Client: My target is the YqbF C-terminal domain-containing protein from Bacillaceae: MPKVQYKSKEGALHIGGGHFFYPNDPVEVSVEEKEQLLADYGEYLEEVLTPELHTKATLKKLNKEQQEAIIAQFDGDPVTPRNEEERITLILDLQEKKAAE

My starting binder is this nanobody: QVQLQESGGGLVQAGGSLRLSCAASGTISNIILEGWYRQAPGKEREFVAAIKDNGKTNYADSVKGRFTISRDNAKNTVYLQMNSLKPEDTAVYYCAVIKQSPGTLGLTFYWGQGTQVTVSS

Computed backbone of the complex, before any changes:
Amino acid sequence: MPKVQYKSKEGALHIGGGHFFYPNDPVEVSVEEKEQLLADYGEYLEEVLTPELHTKATLKKLNKEQQEAIIAQFDGDPVTPRNEEERITLILDLQEKKAAE
Amino acid sequence: QVQLQESGGGLVQAGGSLRLSCAASGTISNIILEGWYRQAPGKEREFVAAIKDNGKTNYADSVKGRFTISRDNAKNTVYLQMNSLKPEDTAVYYCAVIKQSPGTLGLTFYWGQGTQVTVSS
Repeated sequence: MPKVQYKSKEGALHIGGGHFFYPNDPVEVSVEEKEQLLADYGEYLEEVLTPELHTKATLKKLNKEQQEAIIAQFDGDPVTPRNEEERITLILDLQEKKAAE
Repeated sequence: QVQLQESGGGLVQAGGSLRLSCAASGTISNIILEGWYRQAPGKEREFVAAIKDNGKTNYADSVKGRFTISRDNAKNTVYLQMNSLKPEDTAVYYCAVIKQSPGTLGLTFYWGQGTQVTVSS
């Protein structure tokens, strides 16, 4: 189920219907509720995304810039790989190391 | 939706400096990375610099030591300080915001319109 939380590091959002949102405190909501909350209170609320693990198959669907961004996200050097196969290999290795931390 | 506006480009002599700015507006949640890319005529767009929400940075080898990326969270603005500019730095510079997209394993890029940087010899 999607999760929504208060966007800022300070304060809170209290709205009717028993909805209370605090910093760094994700609340599970339905897909429909998420869409309504973000439409109505998107200035104060954000969706919390849980990243899925990348695989060779899913990475091959991405373009070069997307692959480079994932490398940077995992603290790798986006320009070291010379081709797609090297980028994908690096992403998978970095992802494994990040998960072990 | 994220809207990005670059500024600060222009014409500068080799050895000079420029500071690019990228102001972000719209839905700015779930940003995992912000960065700069550039595209010279006849070449593919290439990575220049990126900054994560934890402050860690990455640079292309060709700009390390000369370019610095930074972020002002209060203004939702990312900067690229470019020093010791060379003619090979001539390109259109694009800022990018990268978000984790629902329903995909990939990332969604939001791009600015680009700003021209021209370094004359």

How does it sit?

Consultant: The structures here are modeled, and every effect on binding is computed rather than measured. Numbering runs sequentially along each chain.

The binder's CDR3 lays Leu107 and Phe109 against a target helix spanning Lys64 to Gln73, while Leu105 reaches target Glu52 and Thr58. Ile32 and Leu33 of CDR1 meet the same helix, and framework residues surround its Glu65. At the target loop that follows, CDR2's Lys52 and Lys56 form salt bridges with Asp75, and framework Phe47 covers Pro78 and Val79.

Client: What's the effect of Lys52Val + Asn58His + Phe109Met on binding?

Consultant: Positive, by prediction. Val52 gives up lysine's salt bridge and hydrogen bond to rest on target Ala72. His58 keeps asparagine's hydrogen bond to the backbone of target Gly76 and adds one to that of Ala72, while Met109 stays on the helix. Bridging helix and loop may help, though no mutation is isolated. This becomes the incumbent, the design to beat.

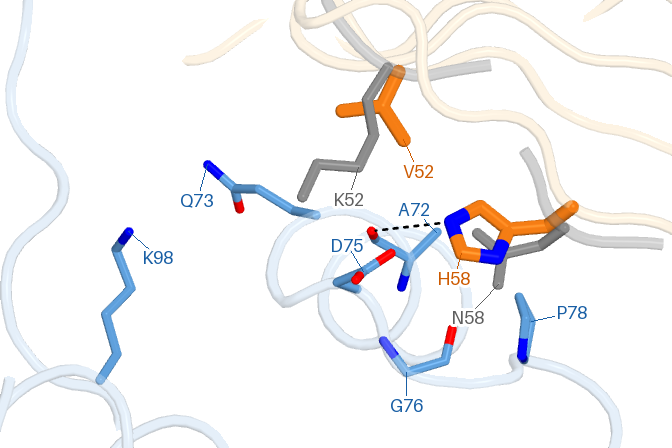
Asn58His and Lys52Val near target Ala72, Asp75, Gly76 and Pro78, with old side chains gray, new ones orange and target residues blue. The close-ups each come from a single predicted structure, whose polar contacts are dashed; the text counts only contacts that most of the models share.

Client: Relative to the incumbent, would Asn30Arg + Leu33Phe raise or lower binding?

Consultant: Neither; it is expected to stay about level. Arg30 trades contact with target Leu49 for a salt bridge to Glu47, and Phe33 reaches target Ala72 as well as Ala69. Peripheral contacts lost elsewhere may offset these gains. The incumbent stays.

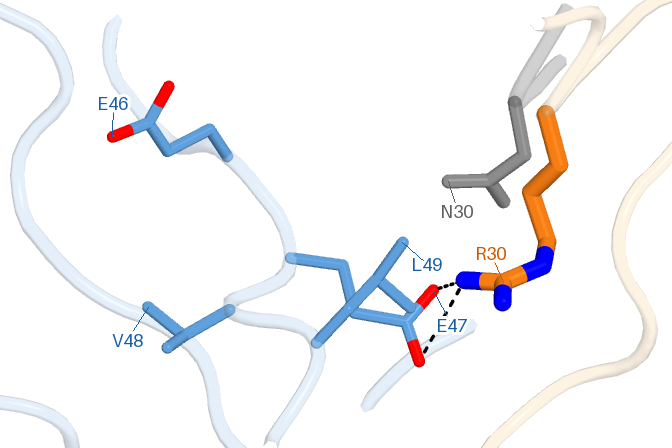
Asn30Arg near target Glu47 and Leu49.

Client: Does Ile32Ala + Thr104Ile give the target a stronger partner?

Consultant: No, an equivalent one in the model, so neither is kept. Ala32 only grazes target Gln73, and Ile104 loses threonine's hydrogen bond to target Glu52. Either those contacts matter little, or a new bond from binder Gln100 to Gln73 compensates.

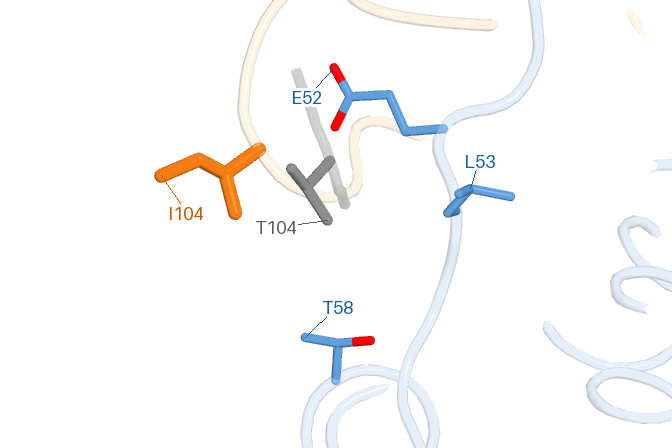
Thr104Ile near target Glu52, Leu53 and Thr58.

Client: I'm thinking about Ile32Asn + Val52Asn. Worth it?

Consultant: Probably not; binding is predicted to fall. Ile32 and Val52 offer nonpolar surfaces to target Gln73 and Ala72, and amides may be costlier to bury there. The variant cannot be placed reliably, so that remains an inference.

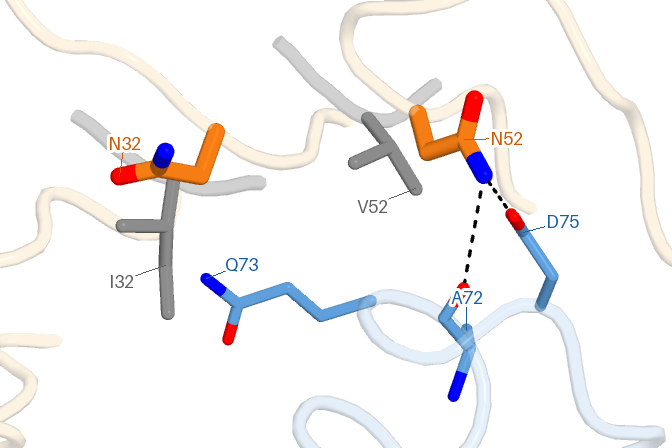
Val52Asn and Ile32Asn near target Ala72, Gln73 and Asp75.

Client: Is the Ser29Thr + Lys56His variant worse at binding than the incumbent?

Consultant: No, they're predicted to be comparable. Thr29 loses serine's contact with target Glu46, and His56 replaces the salt bridge to target Asp75 with a hydrogen bond, apparently an adequate substitute. The incumbent stands.

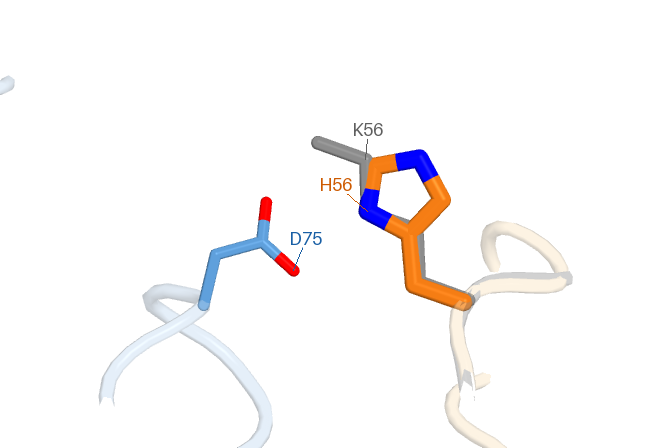
Lys56His beside target Asp75.

Client: Is binding lower or higher after Leu33Pro + Thr104Ser?

Consultant: Lower, the model says. In the incumbent, Leu33 touches target Ala69 and Thr104 bonds to target Glu52; the variant has no dependable pose to compare. Proline restricts the backbone and lacks an amide hydrogen, so it might distort CDR1.

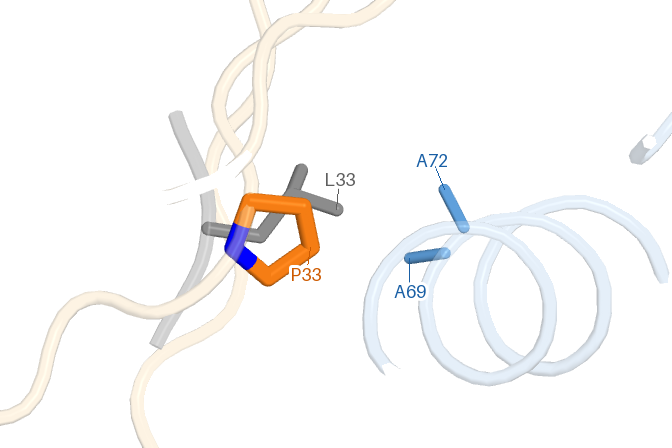
Leu33Pro near target Ala69 and Ala72.

Client: What does Leu33Val + Ile98Leu do for binding?

Consultant: Positive is the prediction, making this the new incumbent. Val33 leans on target Gln73 where leucine met Ala69, and Leu98 keeps isoleucine's contact with Ala69. The pair may fit the helix better, but some contacts vanish elsewhere, and the gain has no clear explanation.

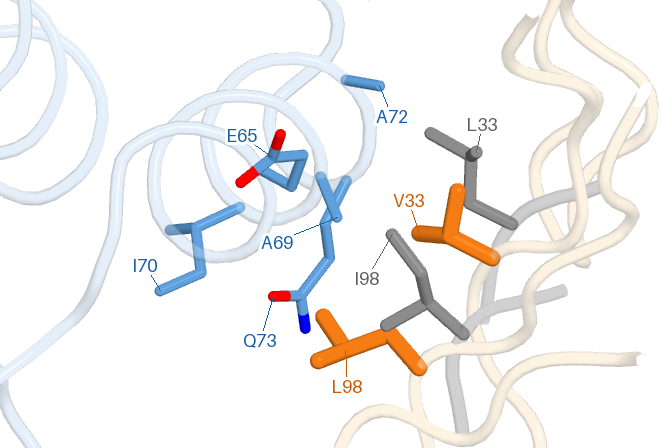
Leu33Val and Ile98Leu near target Ala69, Ala72 and Gln73.

Client: Would Ile32Phe + Leu98Lys be expected to raise or lower binding?

Consultant: Lower it, and the predicted drop is large. No trustworthy pose emerges. Lysine would put a charge where Leu98 meets the methyl group of target Ala69, and phenylalanine may crowd target Gln73; either could be responsible.

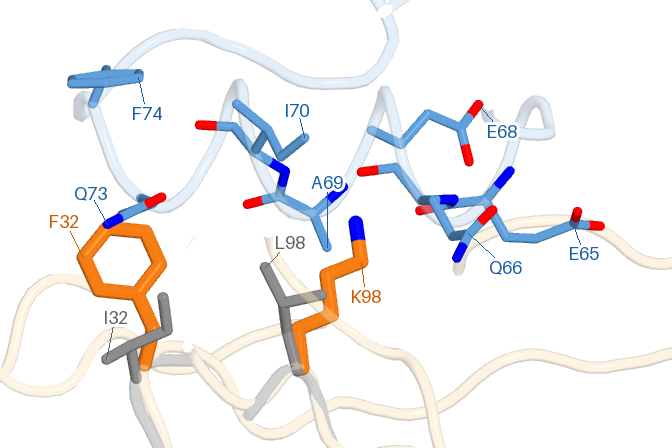
Leu98Lys and Ile32Phe, laid onto the earlier design's pose, near target Ala69, Ile70 and Gln73.

Client: Could you check whether Asp53Leu + Asn54Tyr + Lys56Ser makes a stronger partner?

Consultant: It makes an equivalent one, as modeled, and isn't adopted. Leu53 has no lasting contact, Tyr54 settles against target Lys9, and Ser56 hydrogen-bonds to target Asp75. Again, the salt bridge there seems replaceable.

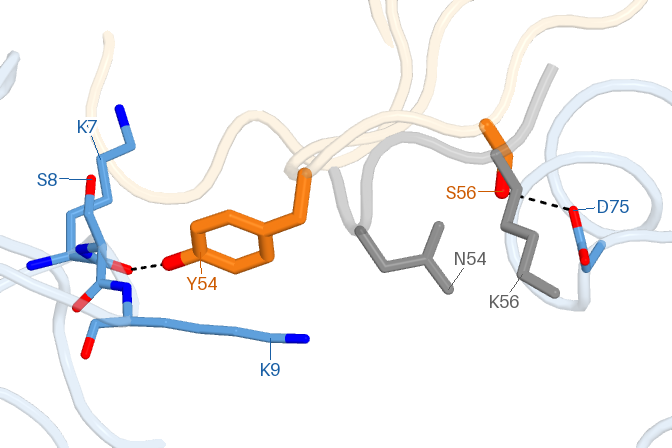
Asn54Tyr and Lys56Ser near target Lys9 and Asp75.

Client: Is Ile32Ser + Gln100Asn worth making?

Consultant: Not for binding; no change is expected. Both new side chains hydrogen-bond to target Gln73, and Asn100 also bonds to the backbone of target Leu49, but binder Lys56 loses its salt bridge. New polar contacts may only repay the cost of shedding water. The incumbent remains.

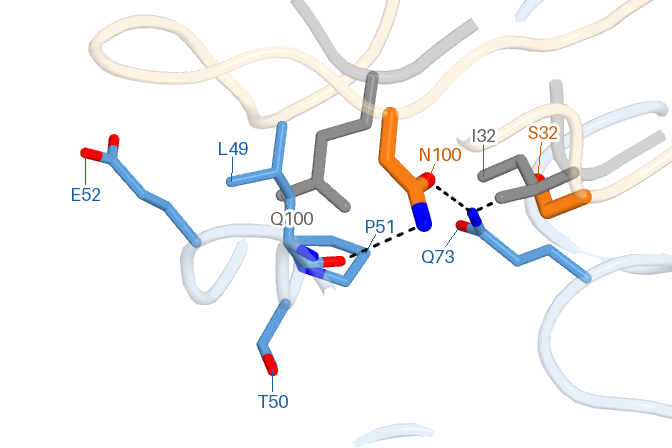
Gln100Asn and Ile32Ser near target Leu49, Pro51 and Gln73.

Client: Does Asn54Asp + Gly106Asp bind worse than the incumbent?

Consultant: No, it's predicted to be better, and both mutations carry forward. Asn54 only brushes target Lys9, and neither aspartate holds a steady contact. However, binder Leu105 gains packing and a backbone hydrogen bond with target Glu52, and binder Arg45 gains a backbone bond with target Lys64. Replacing flexible Gly106 might steady its neighbor Leu105, though this trial cannot separate the two mutations.

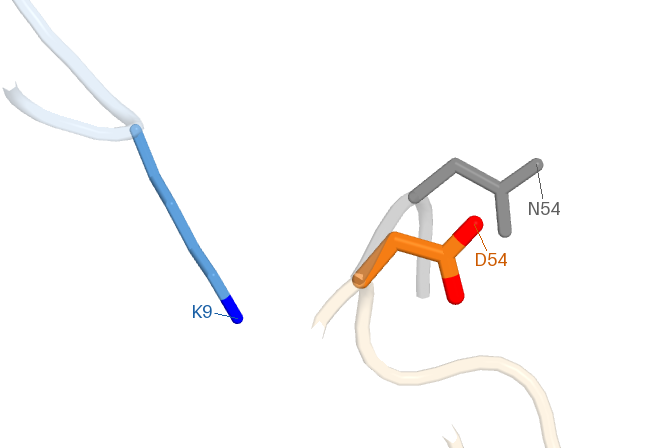
Asn54Asp near target Lys9.

Client: After Ile32Val + Asp53Ser, is binding lower or higher?

Consultant: Neither; computed binding is essentially the same, so the incumbent holds. The smaller Val32 still reaches target Gln73, and binder position 53 has no regular partner before or after.

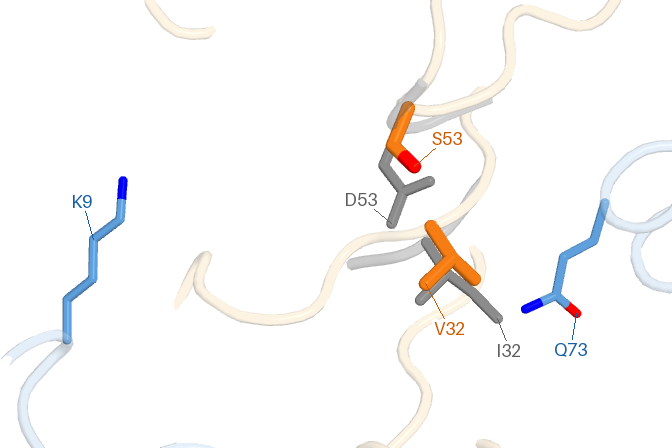
Ile32Val and Asp53Ser near target Gln73 and Lys9.

Client: What's the effect of Asp53Ser + Lys99Arg?

Consultant: Negative, by prediction. Neither position steadily touches the target, yet binder Leu105 loses its bond to target Glu52 and its contact with Thr58. Since Asp53Ser is tolerated in the previous trial, suspicion falls on Lys99Arg, perhaps through a change in CDR3's shape.

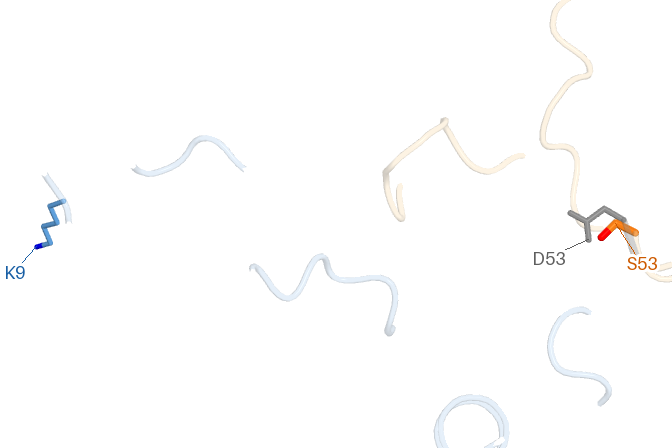
Asp53Ser near target Lys9.

Client: Would Tyr59Phe + Leu98Ile raise or lower binding?

Consultant: Lower it, according to the model. Phe59, like tyrosine, only skims the target loop, and Ile98 still meets target Ala69. But binder Glu44 and Arg45 lose their salt bridge and backbone bond to target Lys64. Isoleucine branches nearer the backbone, which may alter the seating, though the missing tyrosine hydroxyl could also matter.

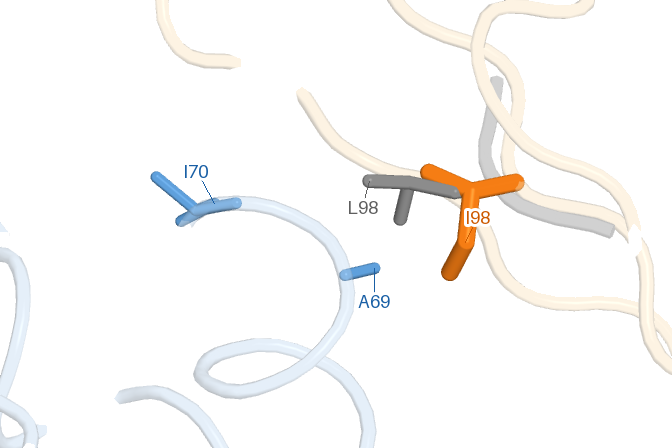
Leu98Ile near target Ala69 and Ile70.

Client: Does Ile32Val + His58Asn + Leu98Thr give the target a stronger partner?

Consultant: No, a much weaker one is predicted. Asn58 lacks histidine's bond to the backbone of target Ala72 and its contact with Asp75, while Thr98 brings a hydroxyl toward nonpolar target Ala69. Val32 still touches target Gln73 and is tolerated earlier, so the other two are likelier causes.

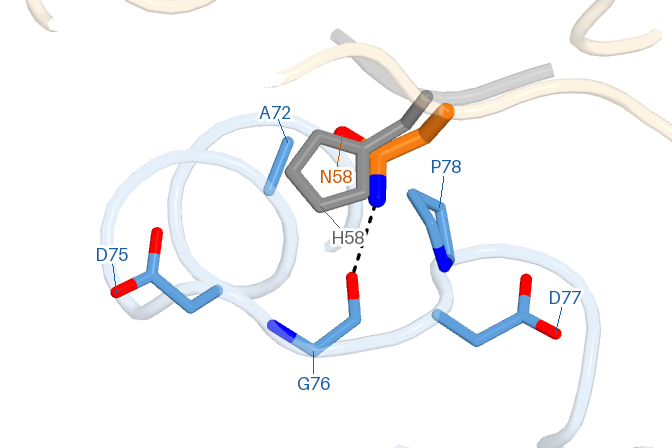
His58Asn near target Ala72, Asp75, Gly76 and Pro78.

Client: How about Asp53Asn + Leu105Trp? Worth it?

Consultant: Probably not; binding is predicted to fall sharply. Leu105 nestles among target Glu52, Leu53, His54 and Thr58, whereas Trp105 touches Pro51 and Glu52 and loses the backbone bond. Asn53 remains disengaged, so the likely trouble is a ring too large for that niche.

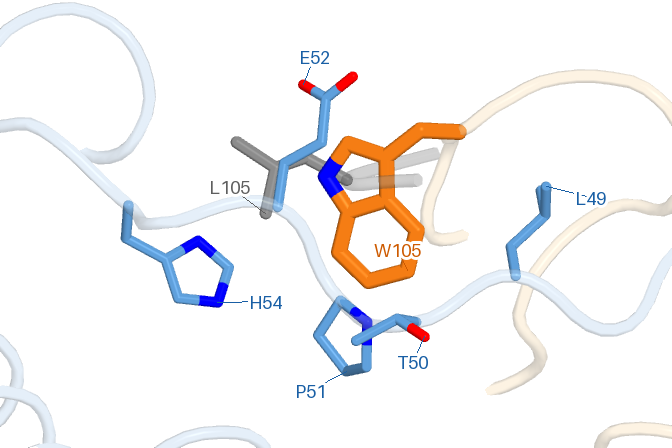
Leu105Trp near target Pro51, Glu52 and His54, with the old binder laid onto the new pose.

Client: Is Ile32Trp + Asp54Gly worse than the incumbent?

Consultant: Yes, far worse in predicted binding. Trp32 keeps target Gln73 and adds Pro51, but binder Val52 loses Gln73 and the framework's links to target Lys64 disappear. The bulky ring may unseat the binder, or Gly54, which has no steady contact, may loosen CDR2.

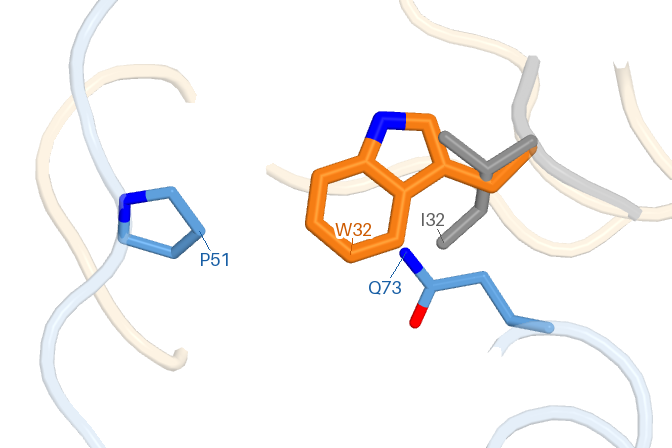
Ile32Trp near target Pro51 and Gln73, with the old binder laid onto the new pose.

Client: Is binding lower or higher with His58Met + Pro102Val + Thr104Arg?

Consultant: Much lower, as computed. Met58 touches the same target residues, Ala72, Asp75 and Pro78, but cannot donate histidine's hydrogen bonds. Binder positions 102 and 104 stay marginal, and the pose shifts. The lost bonds are a plausible cause, though removing proline could also reshape CDR3.

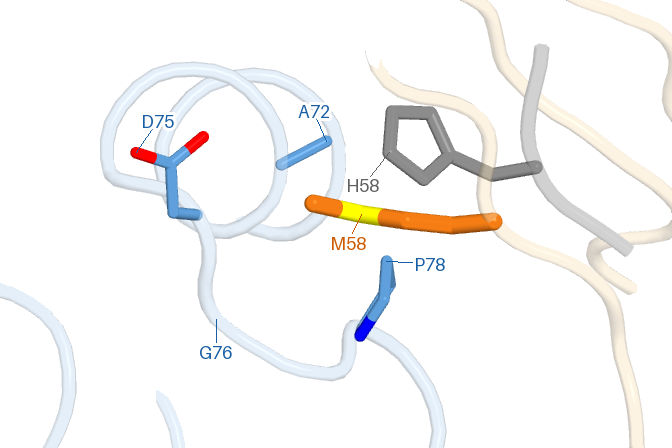
His58Met near target Ala72, Asp75, Gly76 and Pro78.

Client: Which design comes out best?

Consultant: The one carrying Leu33Val + Lys52Val + Asn54Asp + Asn58His + Ile98Leu + Gly106Asp + Phe109Met: QVQLQESGGGLVQAGGSLRLSCAASGTISNIIVEGWYRQAPGKEREFVAAIVDDGKTHYADSVKGRFTISRDNAKNTVYLQMNSLKPEDTAVYYCAVLKQSPGTLDLTMYWGQGTQVTVSS

It is predicted to bind far better than the start, with moderate confidence in its modeled interface.

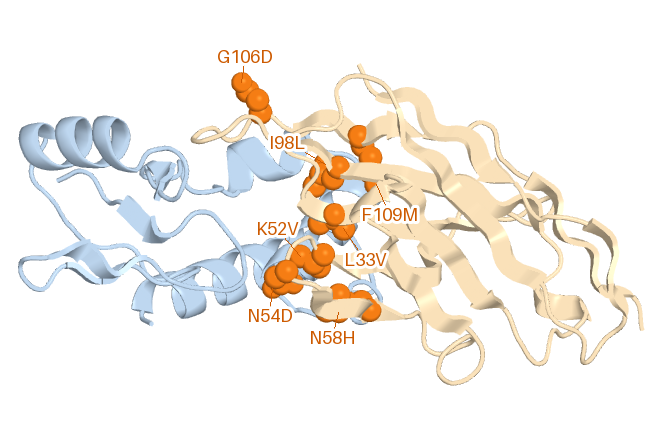
The final complex, with the target pale blue, the binder pale orange and side chains that differ from the start as orange spheres.

Client: So what does this target want from a binder?

Consultant: The predictions favor moderately sized nonpolar side chains along its helix: the binder's Val33, Val52, Leu98, Leu107 and Met109. They also favor His58, donating hydrogen bonds to the target backbone at Ala72 and Gly76, and Leu105, fitted beside target Glu52 and Thr58. In the framework, Glu44 and Arg45 hold target Lys64, Tyr37 bonds to target Glu68, and Phe47 covers target Pro78 and Val79. The binder's Asp54 and Asp106 are favored as a pair, apparently indirectly.

Binder position 56 seems to need only a hydrogen-bond donor for target Asp75, and position 32 accepts alanine, serine, valine or isoleucine. Extra contacts at the rim bring no evident gain.

Because the mutations come in groups, each single-position lesson is an inference. With that caveat, the predictions argue against large aromatics at 32 or 105, proline at 33, asparagine at 52, polar or charged residues at 98, and giving up histidine at 58.